A binder for this site on the ribonuclease P protein component of the Nitrospinae/Tectomicrobia group faces a chemically mixed surface. Prolines, a leucine and small helical residues offer nonpolar contact, but they lie among acidic and basic side chains, which are costly to take out of water unless given polar partners. The binder examined here was a nanobody, numbered sequentially along its chain rather than by an antibody convention. All structures and binding effects were computed, so experiments might show otherwise.

Target sequence: MRIRRGAEFALVLRKGRKRGNPLFTLHILRTEGAAVRLGVIASRGAGGAVQRNRAKRLLREAFRRLRPGLPPGLDMVAVAKRPLAEAGLSDVEGALRDALDRSGR

Starting nanobody: EVQLVESGGGLVQPGGSLTLSCAASGSSVSRYTMAWYRQAPGKKRELVAGILPKGVLFYMDSVKGRFTISRDNAKNSVYLQMNSLRAEDTAVYYCAAFGTVGGVFRYYWGQGTLVTVSS

Backbone model:
């Protein structure tokens, strides 16, 4: 399942619930389908090219670990912050779990 | 729960120096990524510098070479040495701690200390 880059990203960013932490901001939009999807944005504010690529990999891996436990019908966009590329995977997974728990409760 | 108390802010001339301190209680600073953030009036809060639990340091480009973050585990404190201060460094400076402890991601903010760089 994939997010189409343009209109789908924009919809989640504009309409989704916003949950911030020091590693990223998560935008969460409930949808009617069964898919659980993640888009990742890492701009220059998240670091240089190496840091941005690492931030994307960390978020995607953390999402992969959490996805089996998530309810259906979620479109999400994570906007990476500078500390993310320096974080360990357990911190990124913990931060993502926390952001999702707060939105569902 | 972790509490963070910043101190050391004040008025300083351009080119001057200040040391900010962040005293932590409730847990060891070595368990968290410790960071300094700042917020100038009308601006959003931005990262300044950080130190990972394992000691790796990171800085925003605008402060690299002028600011130094350090940690003293015995005093459970984190410091920001600020040299060659400029007017654009004027802001409220916040200490932050974040990381996963016991499987739960936690983050904490101090109340802030004001730094004013002016002639």
């Amino acid at each position: 399942m994939r997010i189409r880059r343009g209109a789908e990203f924009a919809l989640v960013l504009r309409k989704g619930r916003k949950r911030g932490n020091p590693l990223f901001t998560l935008h969460i939009l409930r949808t009617e389908g069964a898919a659980v999807r993640l888009g990742v944005i890492a701009s220059r504010g998240a670091g240089g090219a190496v840091q941005r690529n690492r931030a994307k990999r960390l978020l995607r891996e953390a999402f992969r670990r959490l996805r089996p436990g998530l309810p259906p019908g979620l479109d999400m966009v994570a906007v990476a912050k500078r500390p993310l590329a320096e974080a360990g995977l357990s911190d990124v997974e913990g931060a993502l779990r926390d952001a999702l728990d707060r939105s569902g409760r | 729960e972790v509490q963070l108390v910043e101190s050391g802010g004040g008025l300083v001339q351009p080119g001057g120096s200040l040391t900010l301190s962040c005293a932590a209680s409730g847990s060891s600073v070595s368990r968290y990524t410790m960071a300094w953030y700042r917020q100038a009036p009308g601006k959003k809060r931005e990262l300044v510098a950080g130190i990972l639990p394992k000691g790796v340091l990171f800085y925003m480009d605008s402060v690299k070479g002028r600011f130094t973050i350090s940690r003293d585990n015995a005093k459970n404190s984190v410091y920001l040495q600020m040299n060659s201060l400029r007017a654009e460094d004027t802001a409220v400076y916040y200490c932050a701690a974040f990381g996963t402890v016991g499987g739960v991601f936690r983050y904490y903010w101090g109340q802030g200390t004001l730094v004013t760089v002016s002639s």

In the starting model, the nanobody's CDR3 placed Phe98 against target Pro22, Leu23 and Pro83, while Thr100 hydrogen-bonded to target Ser90 and Asp91. Binder Phe105 bridged the target's Pro22 loop and the helix bearing Gly94, and binder Tyr107 lay beside that loop. From CDR2, Leu52 and Phe58 met target Glu86. Each round introduced mutations into the baseline, the best nanobody up to that point.

Round 1 changed Phe98 to Ile and Thr100 to Ala, and the predicted effect was negative. The variant could not be placed reliably on the target, leaving its contacts unknown. Ile lacks the ring that had rested on the target's prolines, and Ala has no hydroxyl for hydrogen bonding, so either loss could have mattered.

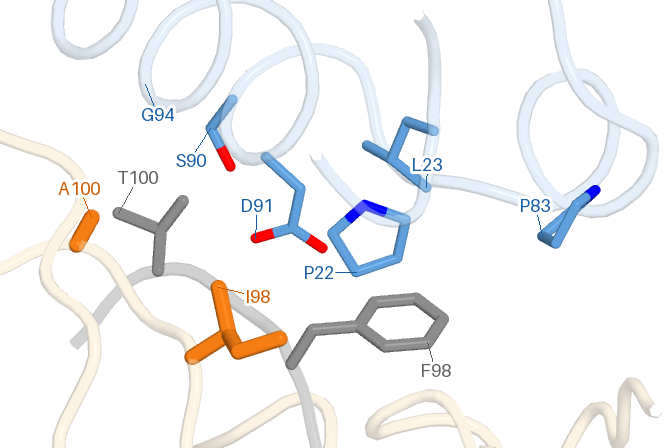
Phe98 to Ile and Thr100 to Ala, with old side chains gray, new ones orange and target residues, including Pro22, Pro83 and Asp91, blue. Each close-up shows one of several predicted models, with close polar atoms joined by dashes; a bond that most other predictions lack is treated as absent in the text.

With Thr100 to Asn and Phe105 to Tyr in round 2, the nanobody was predicted to bind more weakly. Both original residues had contacted target Asp91, and both replacements altered the polar groups available there. No dependable complex emerged to show which was responsible.

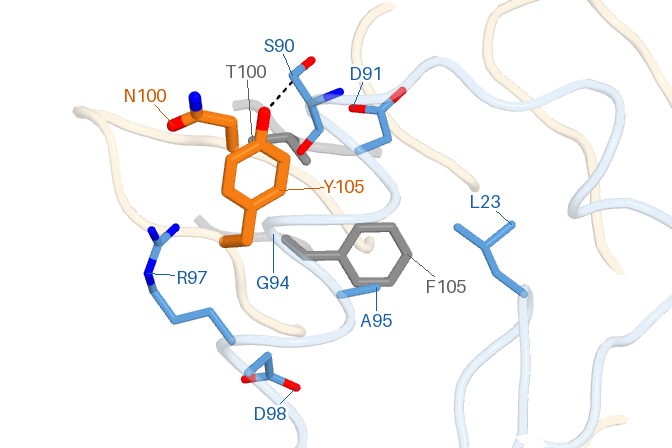
Phe105 to Tyr and Thr100 to Asn, with target Ser90, Asp91, Gly94 and Asp98.

Round 3 paired Leu52 to Tyr with Phe98 to Leu, and the modelled interaction weakened. The new geometry was uncertain. As in round 1, an aliphatic group replaced the ring beside target Pro22, although added bulk near target Glu86 was an equally possible cause.

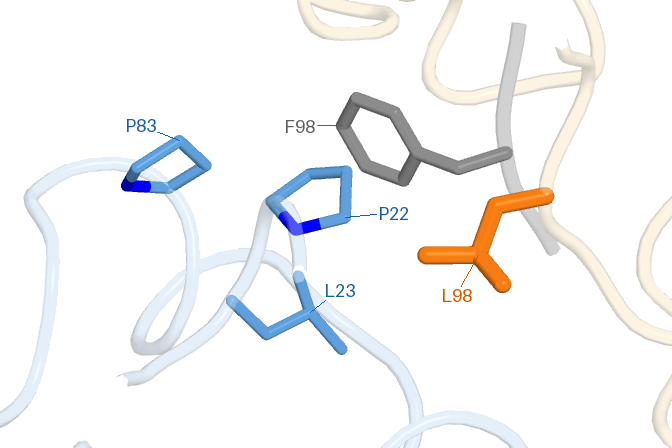
Phe98 to Leu, with target Pro22, Leu23 and Pro83.

Phe58 to Met and Phe105 to Pro had a negative predicted effect in round 4. One lost ring had covered target Pro83 and Glu86, and the other had spanned the target's loop and helix. Proline may also have constrained CDR3, but the model was too unsettled to tell.

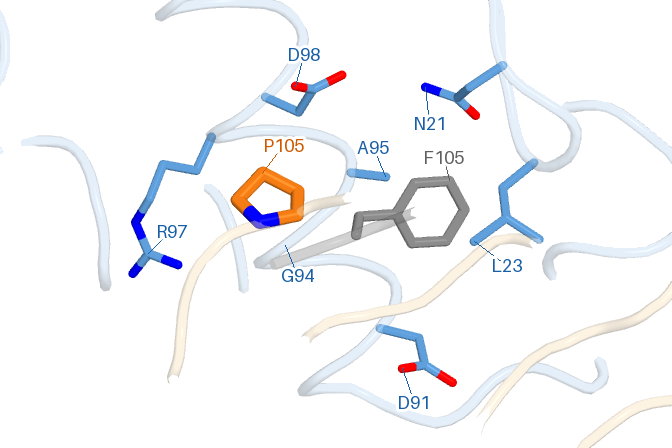
Phe105 to Pro, with target Leu23, Asp91, Gly94 and Ala95.

In round 5, Phe105 to Ser and Tyr107 to Thr weakened predicted binding. Tyr107 had lain against target Asn21 and Pro22 and hydrogen-bonded to the backbone of target Gly20. Two short polar side chains probably could not replace so much aromatic surface, though their placement remained unresolved.

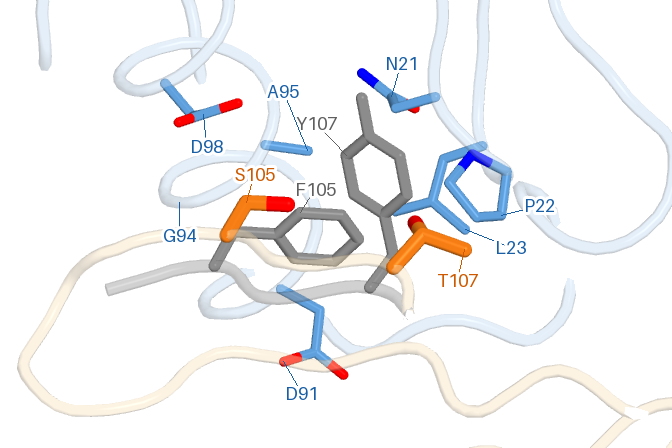
Phe105 to Ser and Tyr107 to Thr, overlaid on the baseline pose with target Asn21, Pro22 and Asp91.

Round 6 changed Phe105 to Tyr and Tyr107 to Asn, and the variant was predicted to bind far more tightly. Position 105 left the target loop and settled along the helix, over target Gly94, Ala95 and Asp98. Asn107 gave up the bond to target Gly20 and only grazed target Asp98. Elsewhere, binder Thr33 in CDR1 reached target Pro22, binder Leu52 reached target Pro83, and binder Lys54 hydrogen-bonded to the backbone of target Glu86. Framework Leu47 left target Arg82 and Pro83, and binder Phe58 left target Glu86. These scattered changes suggested that the nanobody had reseated itself, an effect attributable only to the pair. This variant became the baseline.

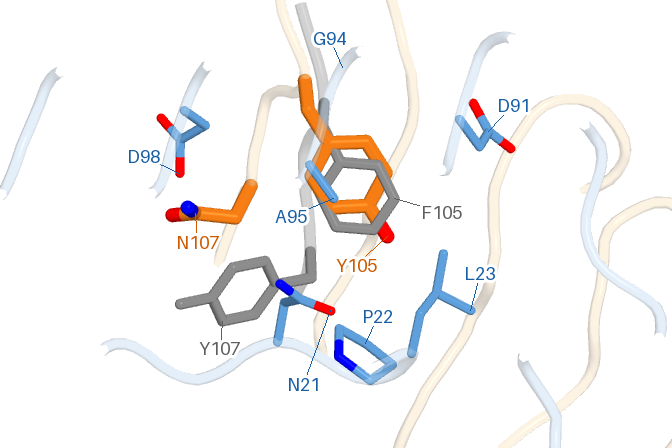
Phe105 to Tyr and Tyr107 to Asn, with target Pro22, Gly94, Ala95 and Asp98.

Thr100 to Asn and Tyr105 to Arg, in round 7, had a strongly negative predicted effect. Arginine might seem suited to the target's nearby aspartates, but no reliable binding geometry appeared. A flexible, charged chain was perhaps a poor substitute for a ring lying over target Gly94 and Ala95, and the hydrogen bonds of binder Thr100 may also have suffered.

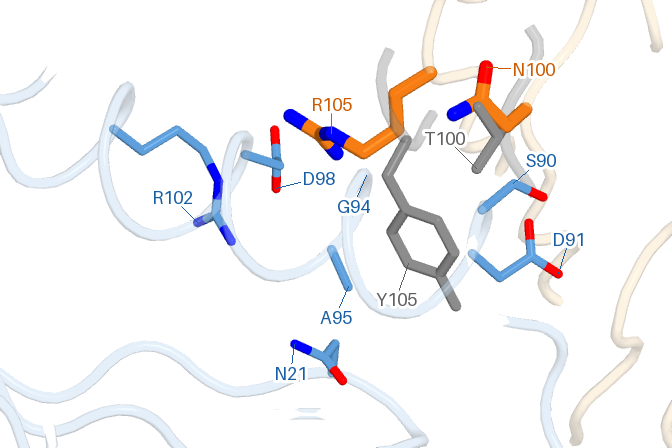
Tyr105 to Arg and Thr100 to Asn, overlaid on the baseline pose with target Asp91, Gly94 and Asp98.

Round 8 combined Phe58 to Met with Gly99 to Asn, and the modelled interaction became much weaker. Phe58 had rested on target Pro22 and Pro83, while Gly99 had only brushed target Asp91. With the new contacts undetermined, loss of the ring and loss of glycine's backbone freedom in CDR3 were both plausible causes.

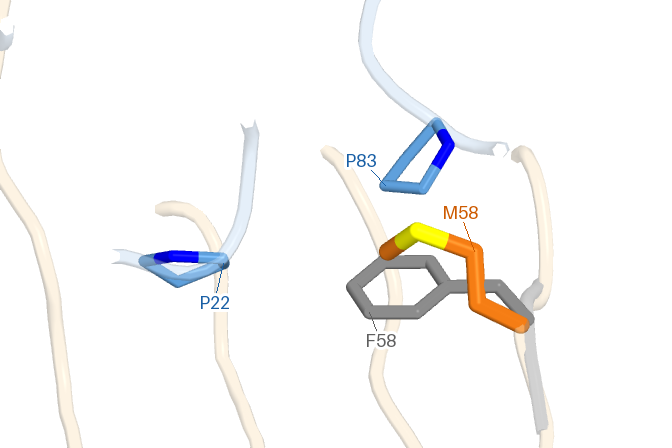
Phe58 to Met, overlaid on the baseline pose with target Pro22 and Pro83.

After Leu52 to Phe and Tyr105 to Asn in round 9, binding was predicted to be far weaker. The variant found no well-defined position. Phe may have crowded the space Leu52 had filled beside target Pro83 and Glu86, and Asn offered the target helix much less surface than Tyr.

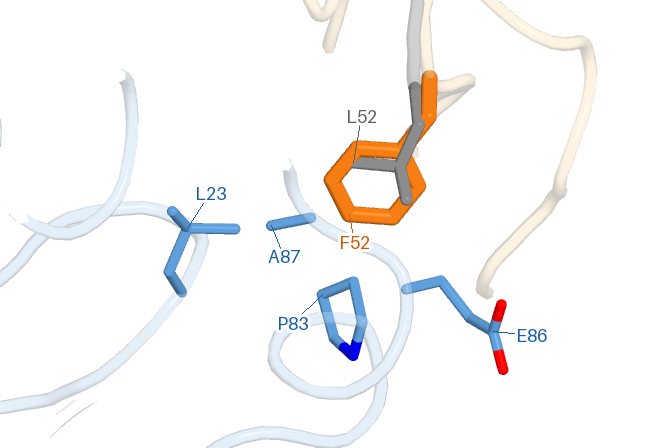
Leu52 to Phe, overlaid on the baseline pose with target Pro83, Glu86 and Ala87.

Round 10 introduced Lys54 to Val in CDR2 and Gly103 to Ser in CDR3, with a large negative predicted effect. Lys54 had lain against target Glu86, forming a salt bridge and a hydrogen bond to its backbone, whereas the short, uncharged Val scarcely reached it. Ser103 lost glycine's marginal contact with target Arg97. The missing charge pair was the more visible change, but it was not tested alone.

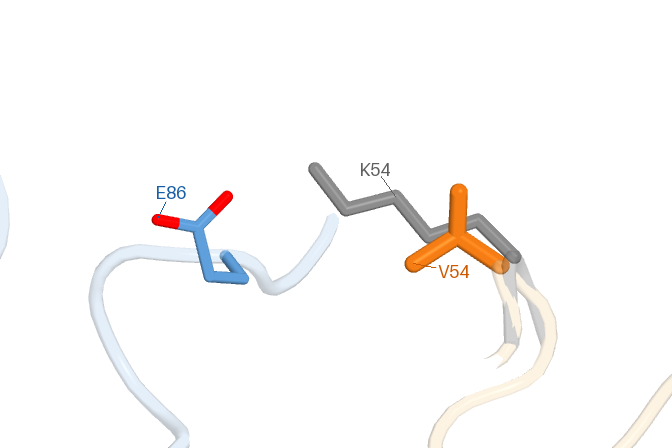
Lys54 to Val, with target Glu86.

Tyr105 to Phe and Asn107 to Gly greatly weakened the modelled interaction in round 11. Both mutations removed polar groups from residues that had been near target Asp98, and the resulting complex was poorly defined. A ring at binder position 105 was apparently insufficient by itself to preserve the arrangement.

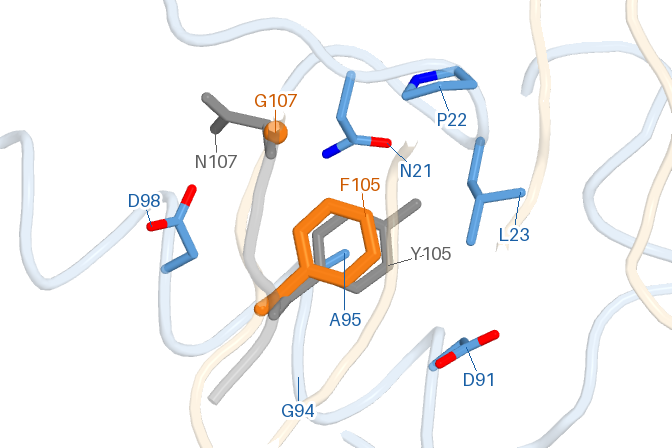
Tyr105 to Phe and Asn107 to Gly, with target Gly94, Ala95 and Asp98.

The round 12 variant, carrying Phe58 to Leu and Gly103 to Gln, was predicted to bind far more weakly. Its contacts could not be assigned. Leu is hydrophobic but lacks the flat face that had met target Pro22 and Pro83, and replacing the glycine near target Arg97 may have disturbed CDR3.

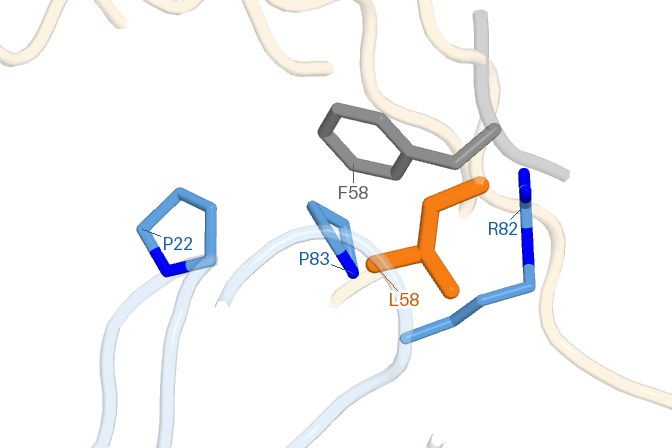
Phe58 to Leu, with target Pro22, Arg82 and Pro83.

For Pro53 to Leu and Tyr105 to Asn in round 13, the predicted effect was strongly negative. Pro53 had made only slight contact with target Asp91, though it may have shaped CDR2. No trustworthy placement resulted, as in round 9, which had also removed the ring from the target helix.

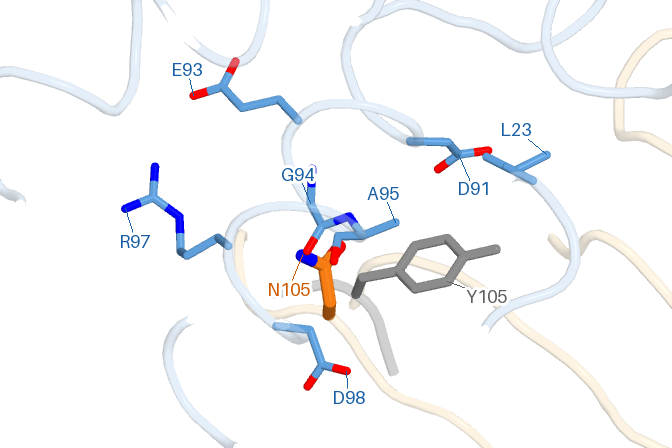
Tyr105 to Asn, overlaid on the baseline pose with target Gly94, Ala95 and Asp98.

Round 14 changed Phe58 to Tyr and Phe98 to Tyr, and predicted binding fell sharply. Both rings had contacted target Pro22, and each gained only a hydroxyl. One or both hydroxyls may have lacked room or a polar partner, but the structure was too uncertain to confirm this.

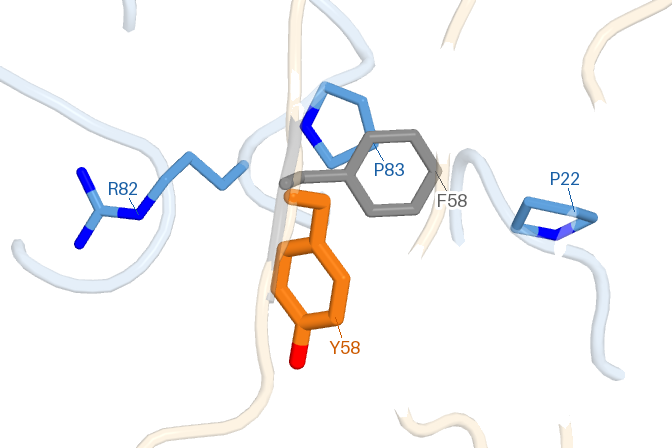
Phe58 to Tyr, overlaid on the baseline pose with target Pro22, Arg82 and Pro83.

In round 15, Leu57 to Pro in CDR2 and Val104 to Thr in CDR3 made the modelled interaction much weaker. Neither position held a steady target contact before or after, so direct contacts did not explain the result. Neighbouring binder Val56 lost touch with target Glu86, hinting that proline had distorted CDR2.

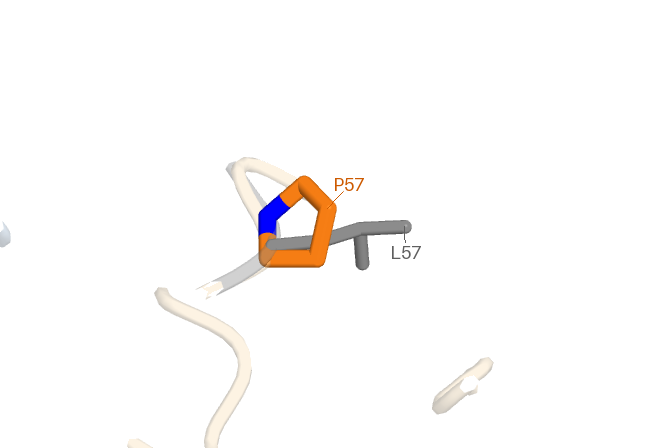
Leu57 to Pro, with no target residue near enough to be drawn.

Lys54 to Asn and Thr100 to Asn gave a negative predicted effect in round 16. Asn54 kept the hydrogen bond to the backbone of target Glu86 but lost the salt bridge and close packing. Asn100 still bonded to target Ser90 and Asp91, although its own backbone no longer engaged the aspartate. The amides thus seemed only partial substitutes.

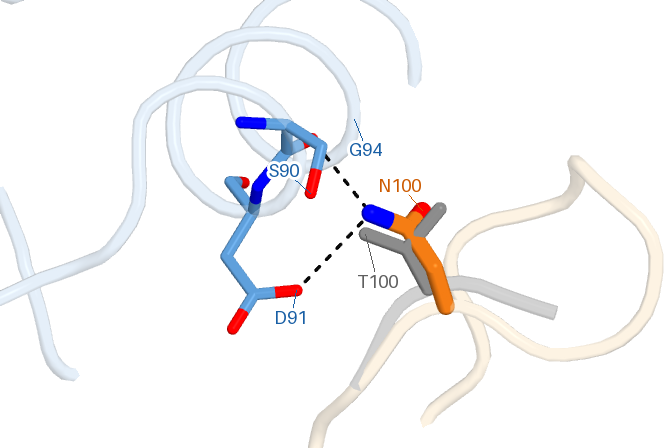
Thr100 to Asn, with target Ser90, Asp91 and Gly94.

Round 17 combined Phe98 to His with Thr100 to Tyr, and the modelled interaction grew stronger. His98 kept a compact ring against target Pro22. Tyr100 gave up threonine's bonds to target Asp91, but lay against target Ser90 and hydrogen-bonded to the target backbone at Ser90 and Gly94. Binder Asn107 gained a hydrogen bond to target Asp98, and binder Leu47 reached target Pro22. Tyrosine's longer reach along the helix may have helped, although neither mutation was isolated. Both entered the baseline.

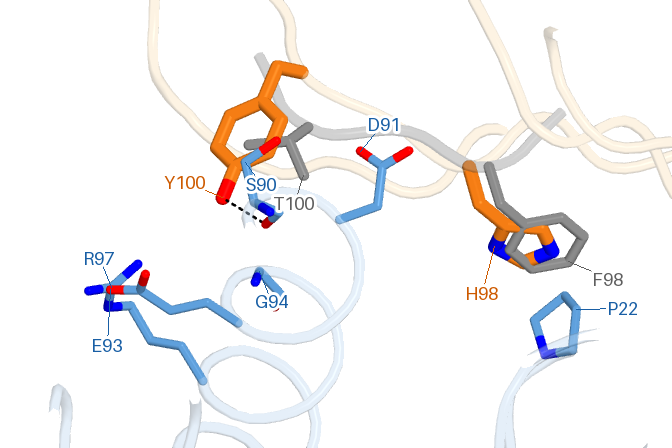
Thr100 to Tyr and Phe98 to His, with target Pro22, Ser90, Asp91 and Gly94.

With Tyr100 to Ser and Tyr105 to Phe in round 18, the nanobody was predicted to bind far more weakly. Ser100 lost the bonds to the target backbone and merely skimmed target Asp91. Phe105 stayed over target Gly94 and Ala95, exchanging contact with target Asp91 for Asp98. Position 100 showed the clearer loss, but the missing hydroxyl at 105 could have contributed.

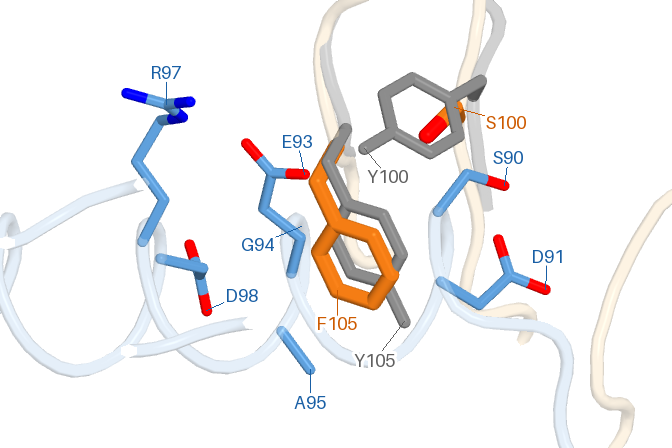
Tyr105 to Phe and Tyr100 to Ser, with target Ser90, Asp91, Gly94 and Asp98.

Round 19 changed Phe58 to Trp and Tyr105 to Trp, and the predicted effect was positive. Trp58 retained target Pro83 and met target Lys81 in place of Pro22. Trp105 kept target Asp91, Gly94 and Ala95 while extending to Asp98. Binder Leu47 gained contact with target Asn21, binder Val56 with target Pro83, and the backbone of binder Tyr100 hydrogen-bonded to target Asp91. Binder Lys54 lost its hydrogen bond and packing with target Glu86, while binder Lys64 no longer sat near the like charge of target Arg82. Broader rings and reduced repulsion plausibly outweighed the losses, and both mutations were kept.

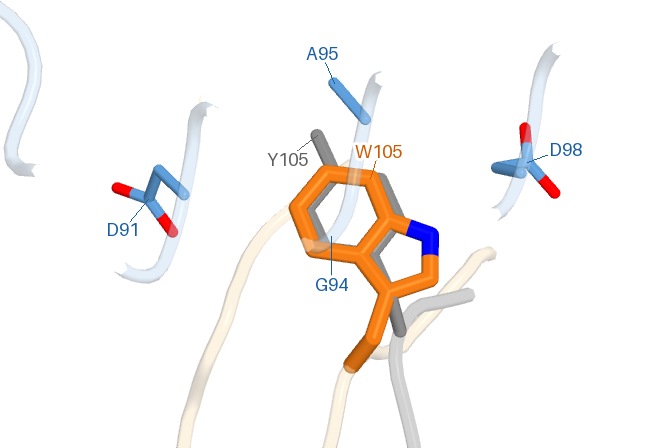
Tyr105 to Trp, with target Asp91, Gly94, Ala95 and Asp98.

The round 19 variant ranked highest overall and was predicted to bind far more tightly than the starting nanobody, with a confidently modelled interface. It differed from the start in carrying Trp58, His98, Tyr100, Trp105 and Asn107.

Final nanobody: EVQLVESGGGLVQPGGSLTLSCAASGSSVSRYTMAWYRQAPGKKRELVAGILPKGVLWYMDSVKGRFTISRDNAKNSVYLQMNSLRAEDTAVYYCAAHGYVGGVWRNYWGQGTLVTVSS

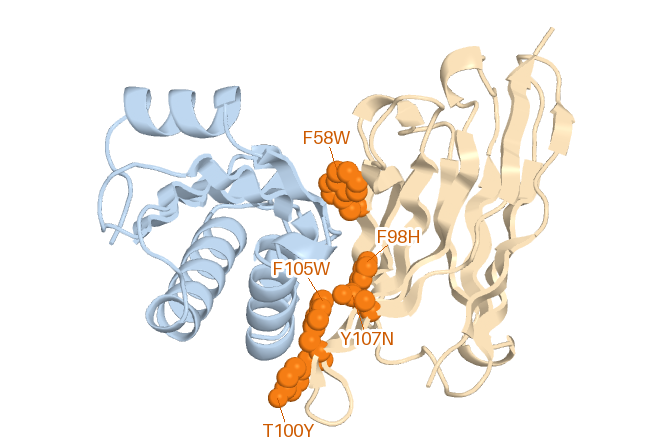
The final complex, with the target pale blue, the binder pale orange and side chains that differ from the start as orange spheres.

Because mutations always came in pairs, preferences at single positions remained inferences. The predictions favored a broad aromatic side chain at binder position 105, where the small target residues Gly94 and Ala95 leave the helix surface accessible, and another at binder position 58, against target Pro83 and Lys81. Trp filled both in the best design. They also favored a compact ring, His or Phe, at binder position 98 against target Pro22, Tyr at 100 beside target Ser90 and Asp91, and Asn at 107 as a polar partner for target Asp98. Binder Thr33, Leu47, Leu52 and Val56 supplied supporting contact around the target's prolines.

The predictions disfavored variants with nonaromatic residues at binder positions 58, 98 or 105, with Tyr at both 58 and 98, or with Ala, Ser or Asn at 100. Variants that shortened binder Lys54, replaced glycines in CDR3, or added or removed a CDR proline also ranked lower. Overall, the models favored rings laid across the target's prolines and open helix face, with hydrogen bonds to the aspartates at their edges.